# A nanobody against an acidic helix of a DUF3820 protein

An aspartate on a helical stretch of the target, a DUF3820 family protein from Flavobacteriaceae, faced both an arginine and a tyrosine of the starting nanobody. Around it lay a second aspartate, a valine and several leucines. The structures and outcomes described here all came from computation, and none was confirmed by experiment.

Target sequence: MYNQHHKGKLLELAHYKMPFGKYKGRYLVDLPIAYLVWFRQKGYPPGKLGEHMQTMLDVKSDGLEPLIRKLQKEFPL

Starting nanobody (VHH): EVQLVESGGGLVQTGDSLRLSCAASGSTSGIRSMAWFRQAPGKQRELVARVYGSGVTIYADFAKVRFTISRDTAKQTVYLQMSSLRPEDTAVYYCAVNLDFRWYWGQGTQVTVSS

Predicted complex (target, then binder):
Amino acid sequence: MYNQHHKGKLLELAHYKMPFGKYKGRYLVDLPIAYLVWFRQKGYPPGKLGEHMQTMLDVKSDGLEPLIRKLQKEFPL
Amino acid sequence: EVQLVESGGGLVQTGDSLRLSCAASGSTSGIRSMAWFRQAPGKQRELVARVYGSGVTIYADFAKVRFTISRDTAKQTVYLQMSSLRPEDTAVYYCAVNLDFRWYWGQGTQVTVSS
Repeated sequence: MYNQHHKGKLLELAHYKMPFGKYKGRYLVDLPIAYLVWFRQKGYPPGKLGEHMQTMLDVKSDGLEPLIRKLQKEFPL
Repeated sequence: EVQLVESGGGLVQTGDSLRLSCAASGSTSGIRSMAWFRQAPGKQRELVARVYGSGVTIYADFAKVRFTISRDTAKQTVYLQMSSLRPEDTAVYYCAVNLDFRWYWGQGTQVTVSS
């Protein structure tokens, strides 16, 4: 079990949705890797969105997408 | 080119604590996450813990109670604090960084936990 502090940040990431563009309304975990790479190349949005997009790309690259989906199931909003 | 230097391994007894350190140097811009992996003899290398630039941490099930990953962003250094060590934790521990979606590995540091 993750400690509460680290679980809070991970859960925030797991429930974050894209607020604009082609995939508006989708969870970041549901964005294609290529879409996230495009933002990495052009510049992530400022603030929390950009931070989470950057982290989500790394999570997908590390093969940990299933952990995000498990957290969505176990701890729904 | 990024270089990783691990330290802090050694021989300890069951129940002891041990802190591993890993300093990243060279071309460190673009590091997305830092991590510790371990490999016991005859076993596959497995994730212990990972920390992203945002501070999000991810732990393997065996590590999430007893181990803590942290980093010092100014020094580009990642730490693994291991507590309540067991003989099953005996392994070579590898520092790793994810740079531009590729993993780069240190040479590893041996941790041996005796009963």

Residues were numbered sequentially along each chain, not by an antibody scheme. Each design was built from and compared with the best one so far, called the incumbent, and every swap was in the binder.

## The target's Asp62, its N-terminus and the binder's CDR3

The first design combined Arg50Tyr in CDR2 with Phe101Ser in CDR3, and its predicted affinity was lower. Arg50 had formed a salt bridge with the target's Asp62, the central aspartate, while Phe101 had rested against the target's Arg40 and Ser61. The variant could not be placed reliably, so its contacts were unknown. Tyrosine lacks the charge for that salt bridge and serine covers less surface than phenylalanine, so either swap could have been responsible. The starting design remained the incumbent.

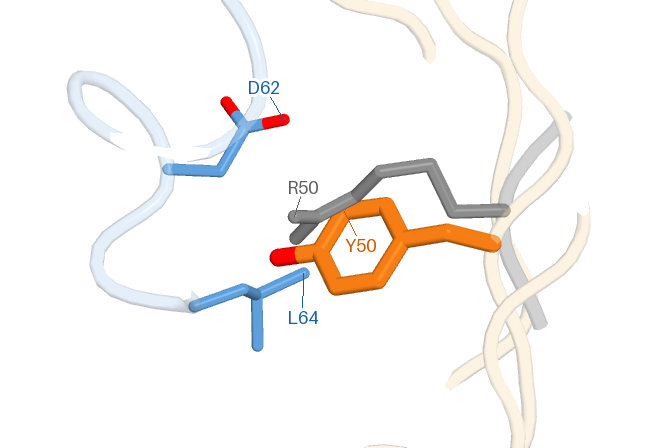
Arg50Tyr beside the target's Asp62 and Leu64, with the old side chain in gray, the new one in orange and target residues in blue. The close-ups each come from a single predicted structure, whose polar contacts are dashed; the text counts only contacts that most of the models share.

With Tyr59Arg in CDR2 and Asn98Leu in CDR3, computed binding went down. Tyr59 had lain against Tyr2 and His6 near the target's N-terminus, whereas Asn98 had no lasting partner. No trustworthy arrangement emerged for the variant. Replacing an aromatic ring with a flexible, charged side chain may have weakened that packing, although an effect of Leu98 on its loop could not be excluded. Both swaps were dropped.

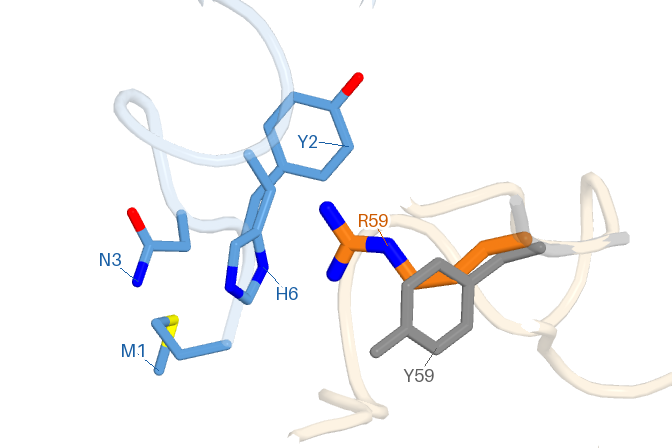
Tyr59Arg near the target's Met1, Tyr2, Asn3 and His6.

Leu99Ile and Asp100Asn, neighbours in CDR3, gave a design that was predicted to bind better. Neither position touched the target consistently before or after, so direct contacts did not explain the gain. Removing a negative charge from a binder facing an acidic surface might have helped, as might a change in loop shape. This design became the incumbent, carrying both swaps forward.

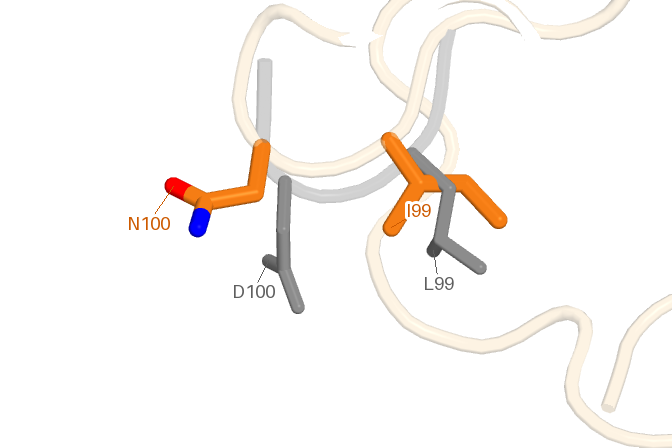
Leu99Ile and Asp100Asn, with the old binder laid onto the new pose and no target residue close enough to be drawn.

## The acidic patch and the loops around it

Arg32Glu in CDR1, together with Arg50Asn, made predicted affinity far lower. In the incumbent, Arg32 formed salt bridges with the target's Asp58 and Asp62 and a hydrogen bond to the backbone of Asp58, while Arg50 also paired with Asp62. The variant had no dependable pose. It had lost both positive charges and gained a carboxylate where the aspartates would be expected to repel it, a plausible reason for rejection that did not separate the two swaps.

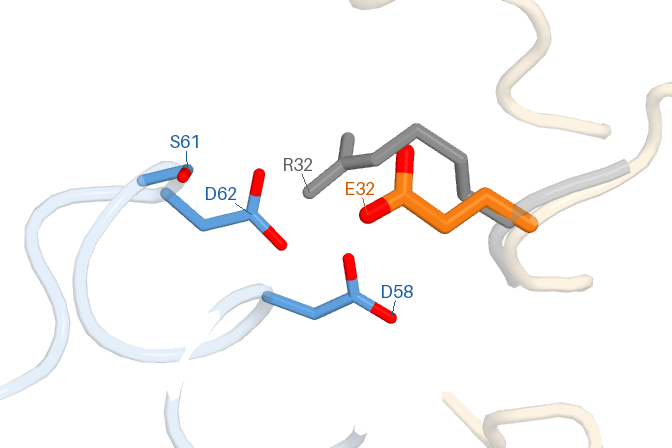
Arg32Glu near the target's Asp58, Ser61 and Asp62, with the variant laid onto the earlier design's pose.

The chemically milder pair Arg32Lys and Val56Leu was also predicted to bind much worse, and was discarded. Val56, in CDR2, had nestled against the target's Lys9, Leu10 and Thr55. The new complex was too uncertain to read. Lysine keeps the charge of Arg32 but lacks the broad guanidinium group that can engage several oxygens at once, and leucine may have been too long for the space that valine filled. Either could account for the loss.

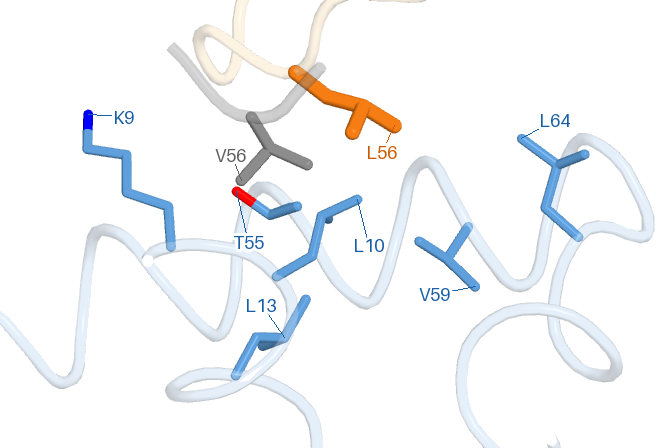
Val56Leu among the target's Lys9, Leu10, Leu13, Thr55, Val59 and Leu64.

A single swap in CDR3, Trp103Pro, improved predicted binding. Neither side chain held a contact with the target, but the interface shifted elsewhere. The binder's framework residue Leu47 and its CDR2 residue Ile58 both gained contact with the target's Leu64. Arg32 gave up its salt bridge to Asp62 and its backbone hydrogen bond to Asp58, and came near the like charge of the target's Arg40. Proline restricts the backbone, so it may have reshaped the loop and allowed hydrophobic packing that outweighed those costs. Pro103 joined the incumbent.

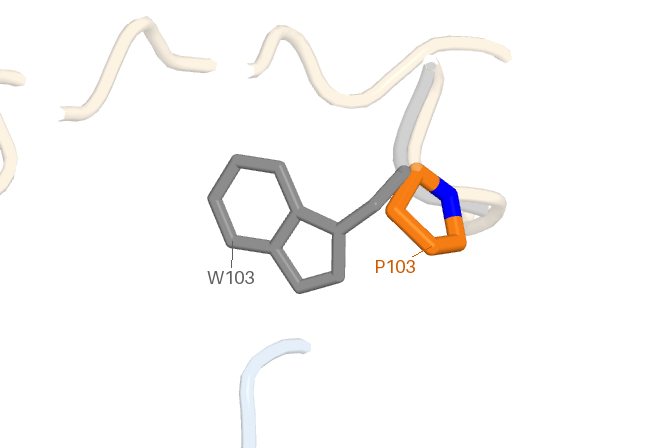
Trp103Pro, with the old binder laid onto the new pose and no target residue near enough to be shown.

When Ser33Tyr in CDR1 was paired with Phe101Asn, computed binding went down sharply. Ser33 had been hydrogen bonded to the target's Asp62, and Phe101 still leaned on the target's Arg40 and Ser61. No convincing complex was obtained. A bulky ring in place of serine could have crowded the aspartate, and asparagine offered Arg40 neither an aromatic face nor an opposite charge. The incumbent kept Ser33 and Phe101.

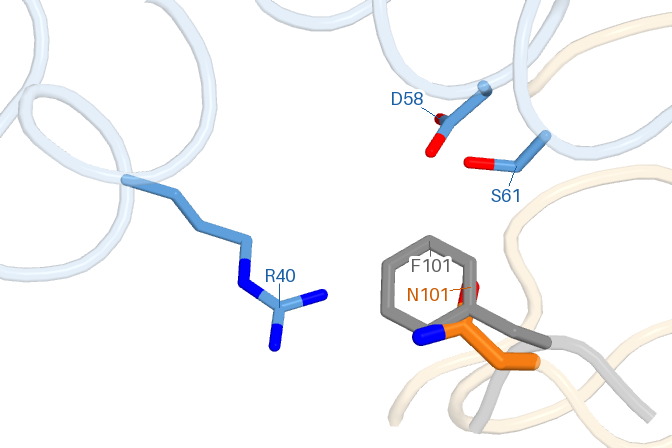
Phe101Asn near the target's Arg40, Asp58 and Ser61, with the variant laid onto the earlier design's pose.

## The leucine-rich surface and the rim

Predicted binding was greatly reduced by Gly55Asp with Ile58Arg, both in CDR2. Gly55 had only grazed the target's Lys9, but Ile58 had sat among the target's Leu10, Val59, Leu64 and Leu67. The variant found no well-defined position. Burying a charge among those hydrophobic side chains would be costly, which made Arg58 the likelier cause, although losing glycine's backbone freedom could also have distorted the loop. Neither swap was kept.

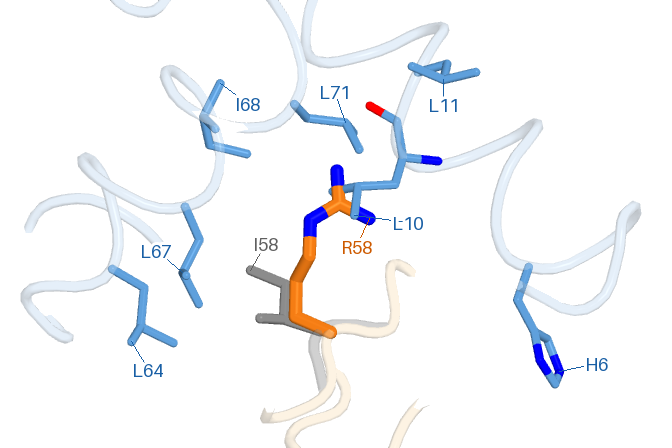
Ile58Arg beside the target's Leu10, Leu64, Leu67 and their neighbours, with the variant laid onto the earlier design's pose.

Thr57Ile in CDR2 came with Phe101Glu, and predicted affinity was higher. Threonine had merely brushed the target's His6 and Leu10, whereas isoleucine settled against His6. Glu101 preserved the contact with the target's Ser61 and turned simple packing against Arg40 into a salt bridge. Added nonpolar contact and a complementary charge were both reasonable sources of the gain, and their shares were unresolved. Both swaps entered the incumbent.

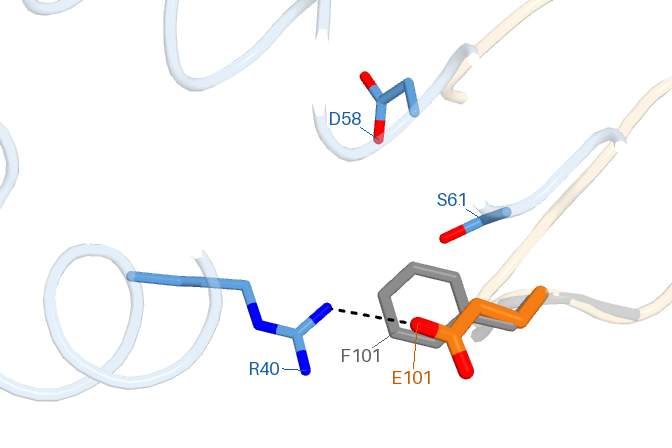
Phe101Glu beside the target's Arg40, Asp58 and Ser61.

The design bearing Ser54Asn and Val56Lys in CDR2 was predicted to bind far worse. Ser54 had touched the target's Glu51 and hydrogen bonded to Thr55, and Val56 had fitted against the target's Lys9, Leu10, Leu13 and Thr55. The nanobody now took a different pose, in which Asn54 had no regular partner and Lys56 hydrogen bonded to the target's Gln54. As with leucine earlier, a longer side chain at position 56 may not have fitted, though neither was tested alone. The incumbent stood.

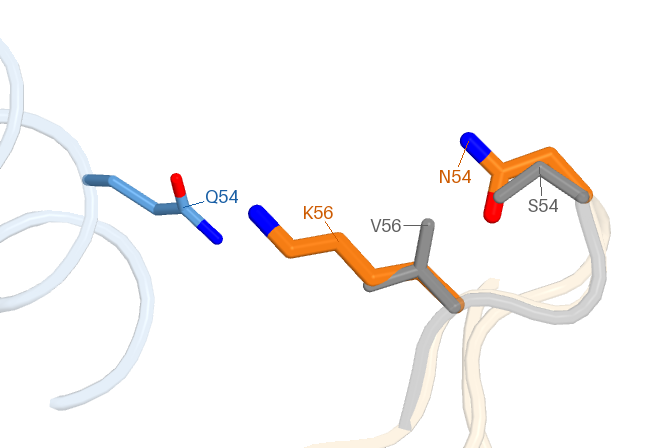
Val56Lys and Ser54Asn with the target's Gln54, shown with the old binder laid onto the new pose.

## The side chains facing Asp62

Arg50Pro, made alone, lowered predicted affinity by a large margin. The salt bridge and packing with the target's Asp62 disappeared, and proline touched the target's Leu64 instead. Proline could also have disturbed the backbone, but the result agreed with the tyrosine and asparagine designs in suggesting a need for positive charge here. Arg50 was retained.

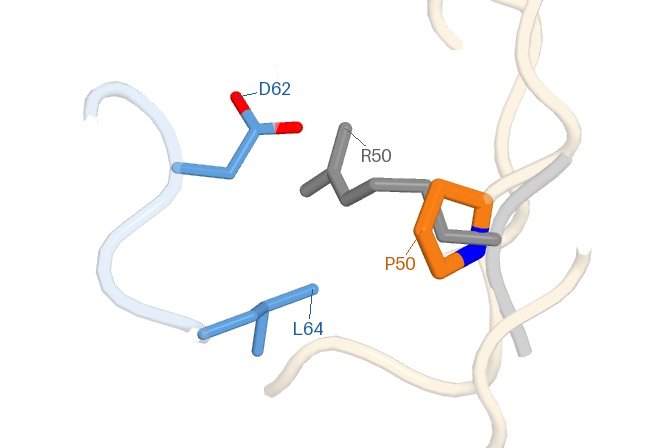
Arg50Pro near the target's Asp62 and Leu64.

Computed binding fell steeply with Tyr52Ser in CDR2, and the swap was rejected. The tyrosine had stretched across the target's Thr55, Asp58, Val59 and Asp62, hydrogen bonding to the last of these. The variant's placement was too doubtful to interpret. Serine has a hydroxyl too, but was probably too short to deliver it to Asp62 or to cover the helix surface.

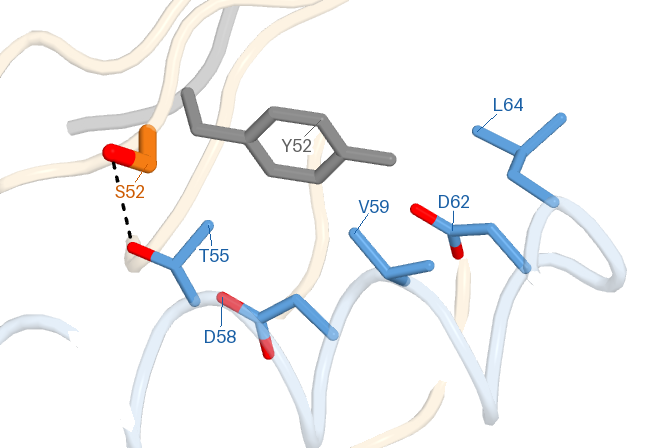
Tyr52Ser against the target's Thr55, Asp58, Val59, Asp62 and Leu64.

Tyr52Phe, which removed only the hydroxyl, likewise left predicted binding much reduced. The ring still lay on the target's Thr55, Asp58 and Val59 and now reached Leu64, but both the packing and the hydrogen bond with Asp62 were gone. The binder's Ile58 also lost touch with Val59. Taken with the serine result, this suggested that position 52 needed a hydroxyl held out at the end of a ring. Tyr52 stayed.

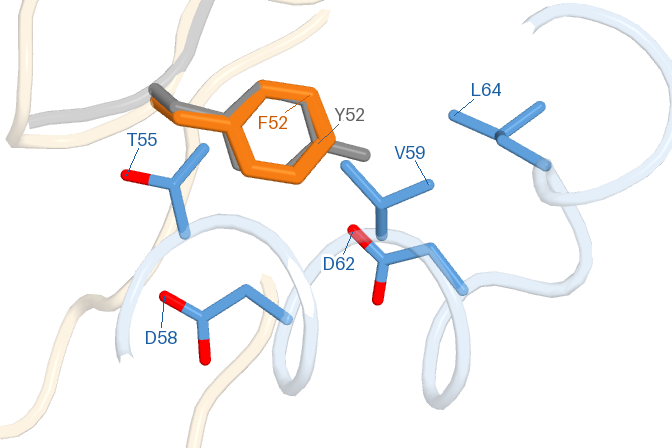
Tyr52Phe against the target's Thr55, Asp58, Val59, Asp62 and Leu64.

## Partners for the target's charged and polar residues

After Glu101Asp, predicted binding was essentially unchanged. The shorter side chain still formed a salt bridge with the target's Arg40, although it lost the contact with Ser61 and lay near the like charge of the target's Asp58. The acidic group therefore seemed to matter more than its exact reach. With nothing gained, the incumbent kept glutamate.

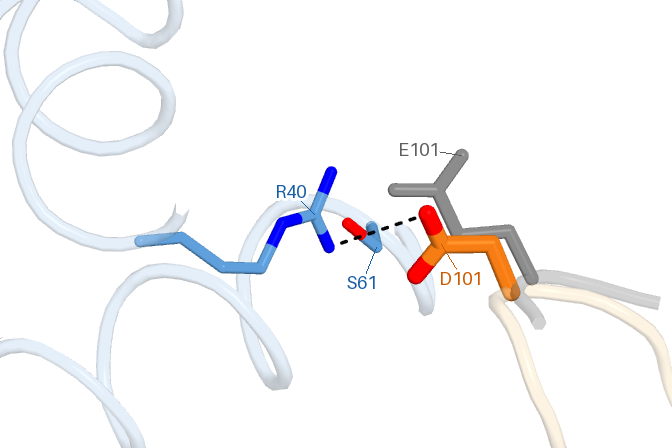
Glu101Asp beside the target's Arg40 and Ser61.

Ile57Asn sent computed binding down. Asparagine still touched the target's His6 and added a hydrogen bond to it, and the binder's framework residue Val65 gained contact with the target's Met1. These additions did not explain the decline. A hydrogen bond that merely replaces one to water may be worth less than isoleucine's nonpolar packing, a reading consistent with the earlier move away from threonine. Ile57 remained.

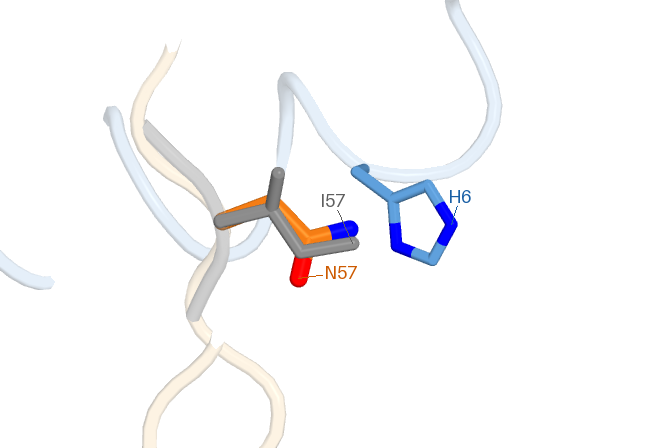
Ile57Asn next to the target's His6.

With Arg50His, the nanobody was predicted to bind far worse. Histidine lay against the target's Asp62 and Leu64 but formed no salt bridge. It is shorter than arginine and mostly uncharged at neutral pH, so contact alone apparently could not replace the charge pair. The incumbent was left as it was.

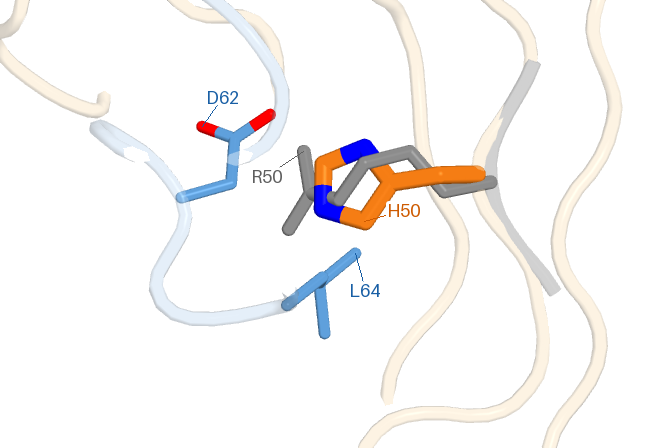
Arg50His near the target's Asp62 and Leu64.

## What the target wanted from a binder

The best design overall carried Thr57Ile, Leu99Ile, Asp100Asn, Phe101Glu and Trp103Pro. Its predicted affinity was far higher than that of the start, although its modelled interface was only moderately confident.

Final nanobody: EVQLVESGGGLVQTGDSLRLSCAASGSTSGIRSMAWFRQAPGKQRELVARVYGSGVIIYADFAKVRFTISRDTAKQTVYLQMSSLRPEDTAVYYCAVNINERPYWGQGTQVTVSS

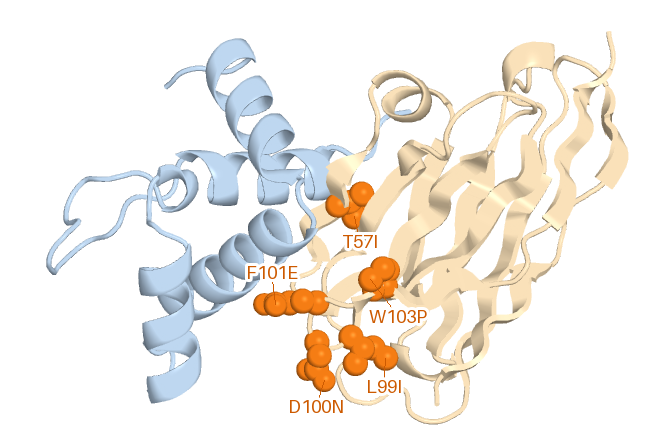
The final complex, with the target in pale blue, the binder in pale orange and the side chains that differ from the start as orange spheres.

Above all, the predictions favored a binder that satisfied the target's Asp62, with arginine at position 50 for a salt bridge and tyrosine at 52 for packing and a hydrogen bond. In the final model, the binder's Asn98 also hydrogen bonded to that aspartate. Arg32 opposite the target's Asp58 and Ser54 opposite its Thr55 looked worth keeping, though they were changed only in paired swaps.

Beside this polar centre, the predictions favored branched hydrophobic side chains: Val56 and Ile58 on the target's leucine-rich surface, again judged from paired swaps, and Ile57 against its His6. At the rim, either glutamate or aspartate at position 101 suited the target's Arg40. Proline at 103 and the Ile99 and Asn100 pair appeared to help indirectly.

The changes to avoid, on this computed evidence, were removing the charge at position 50, taking the ring or hydroxyl from position 52, and putting asparagine at 57. Less certainly, the predictions also argued against an acid at 32, a bulky residue at 33, a longer side chain at 56 and a charge at 58.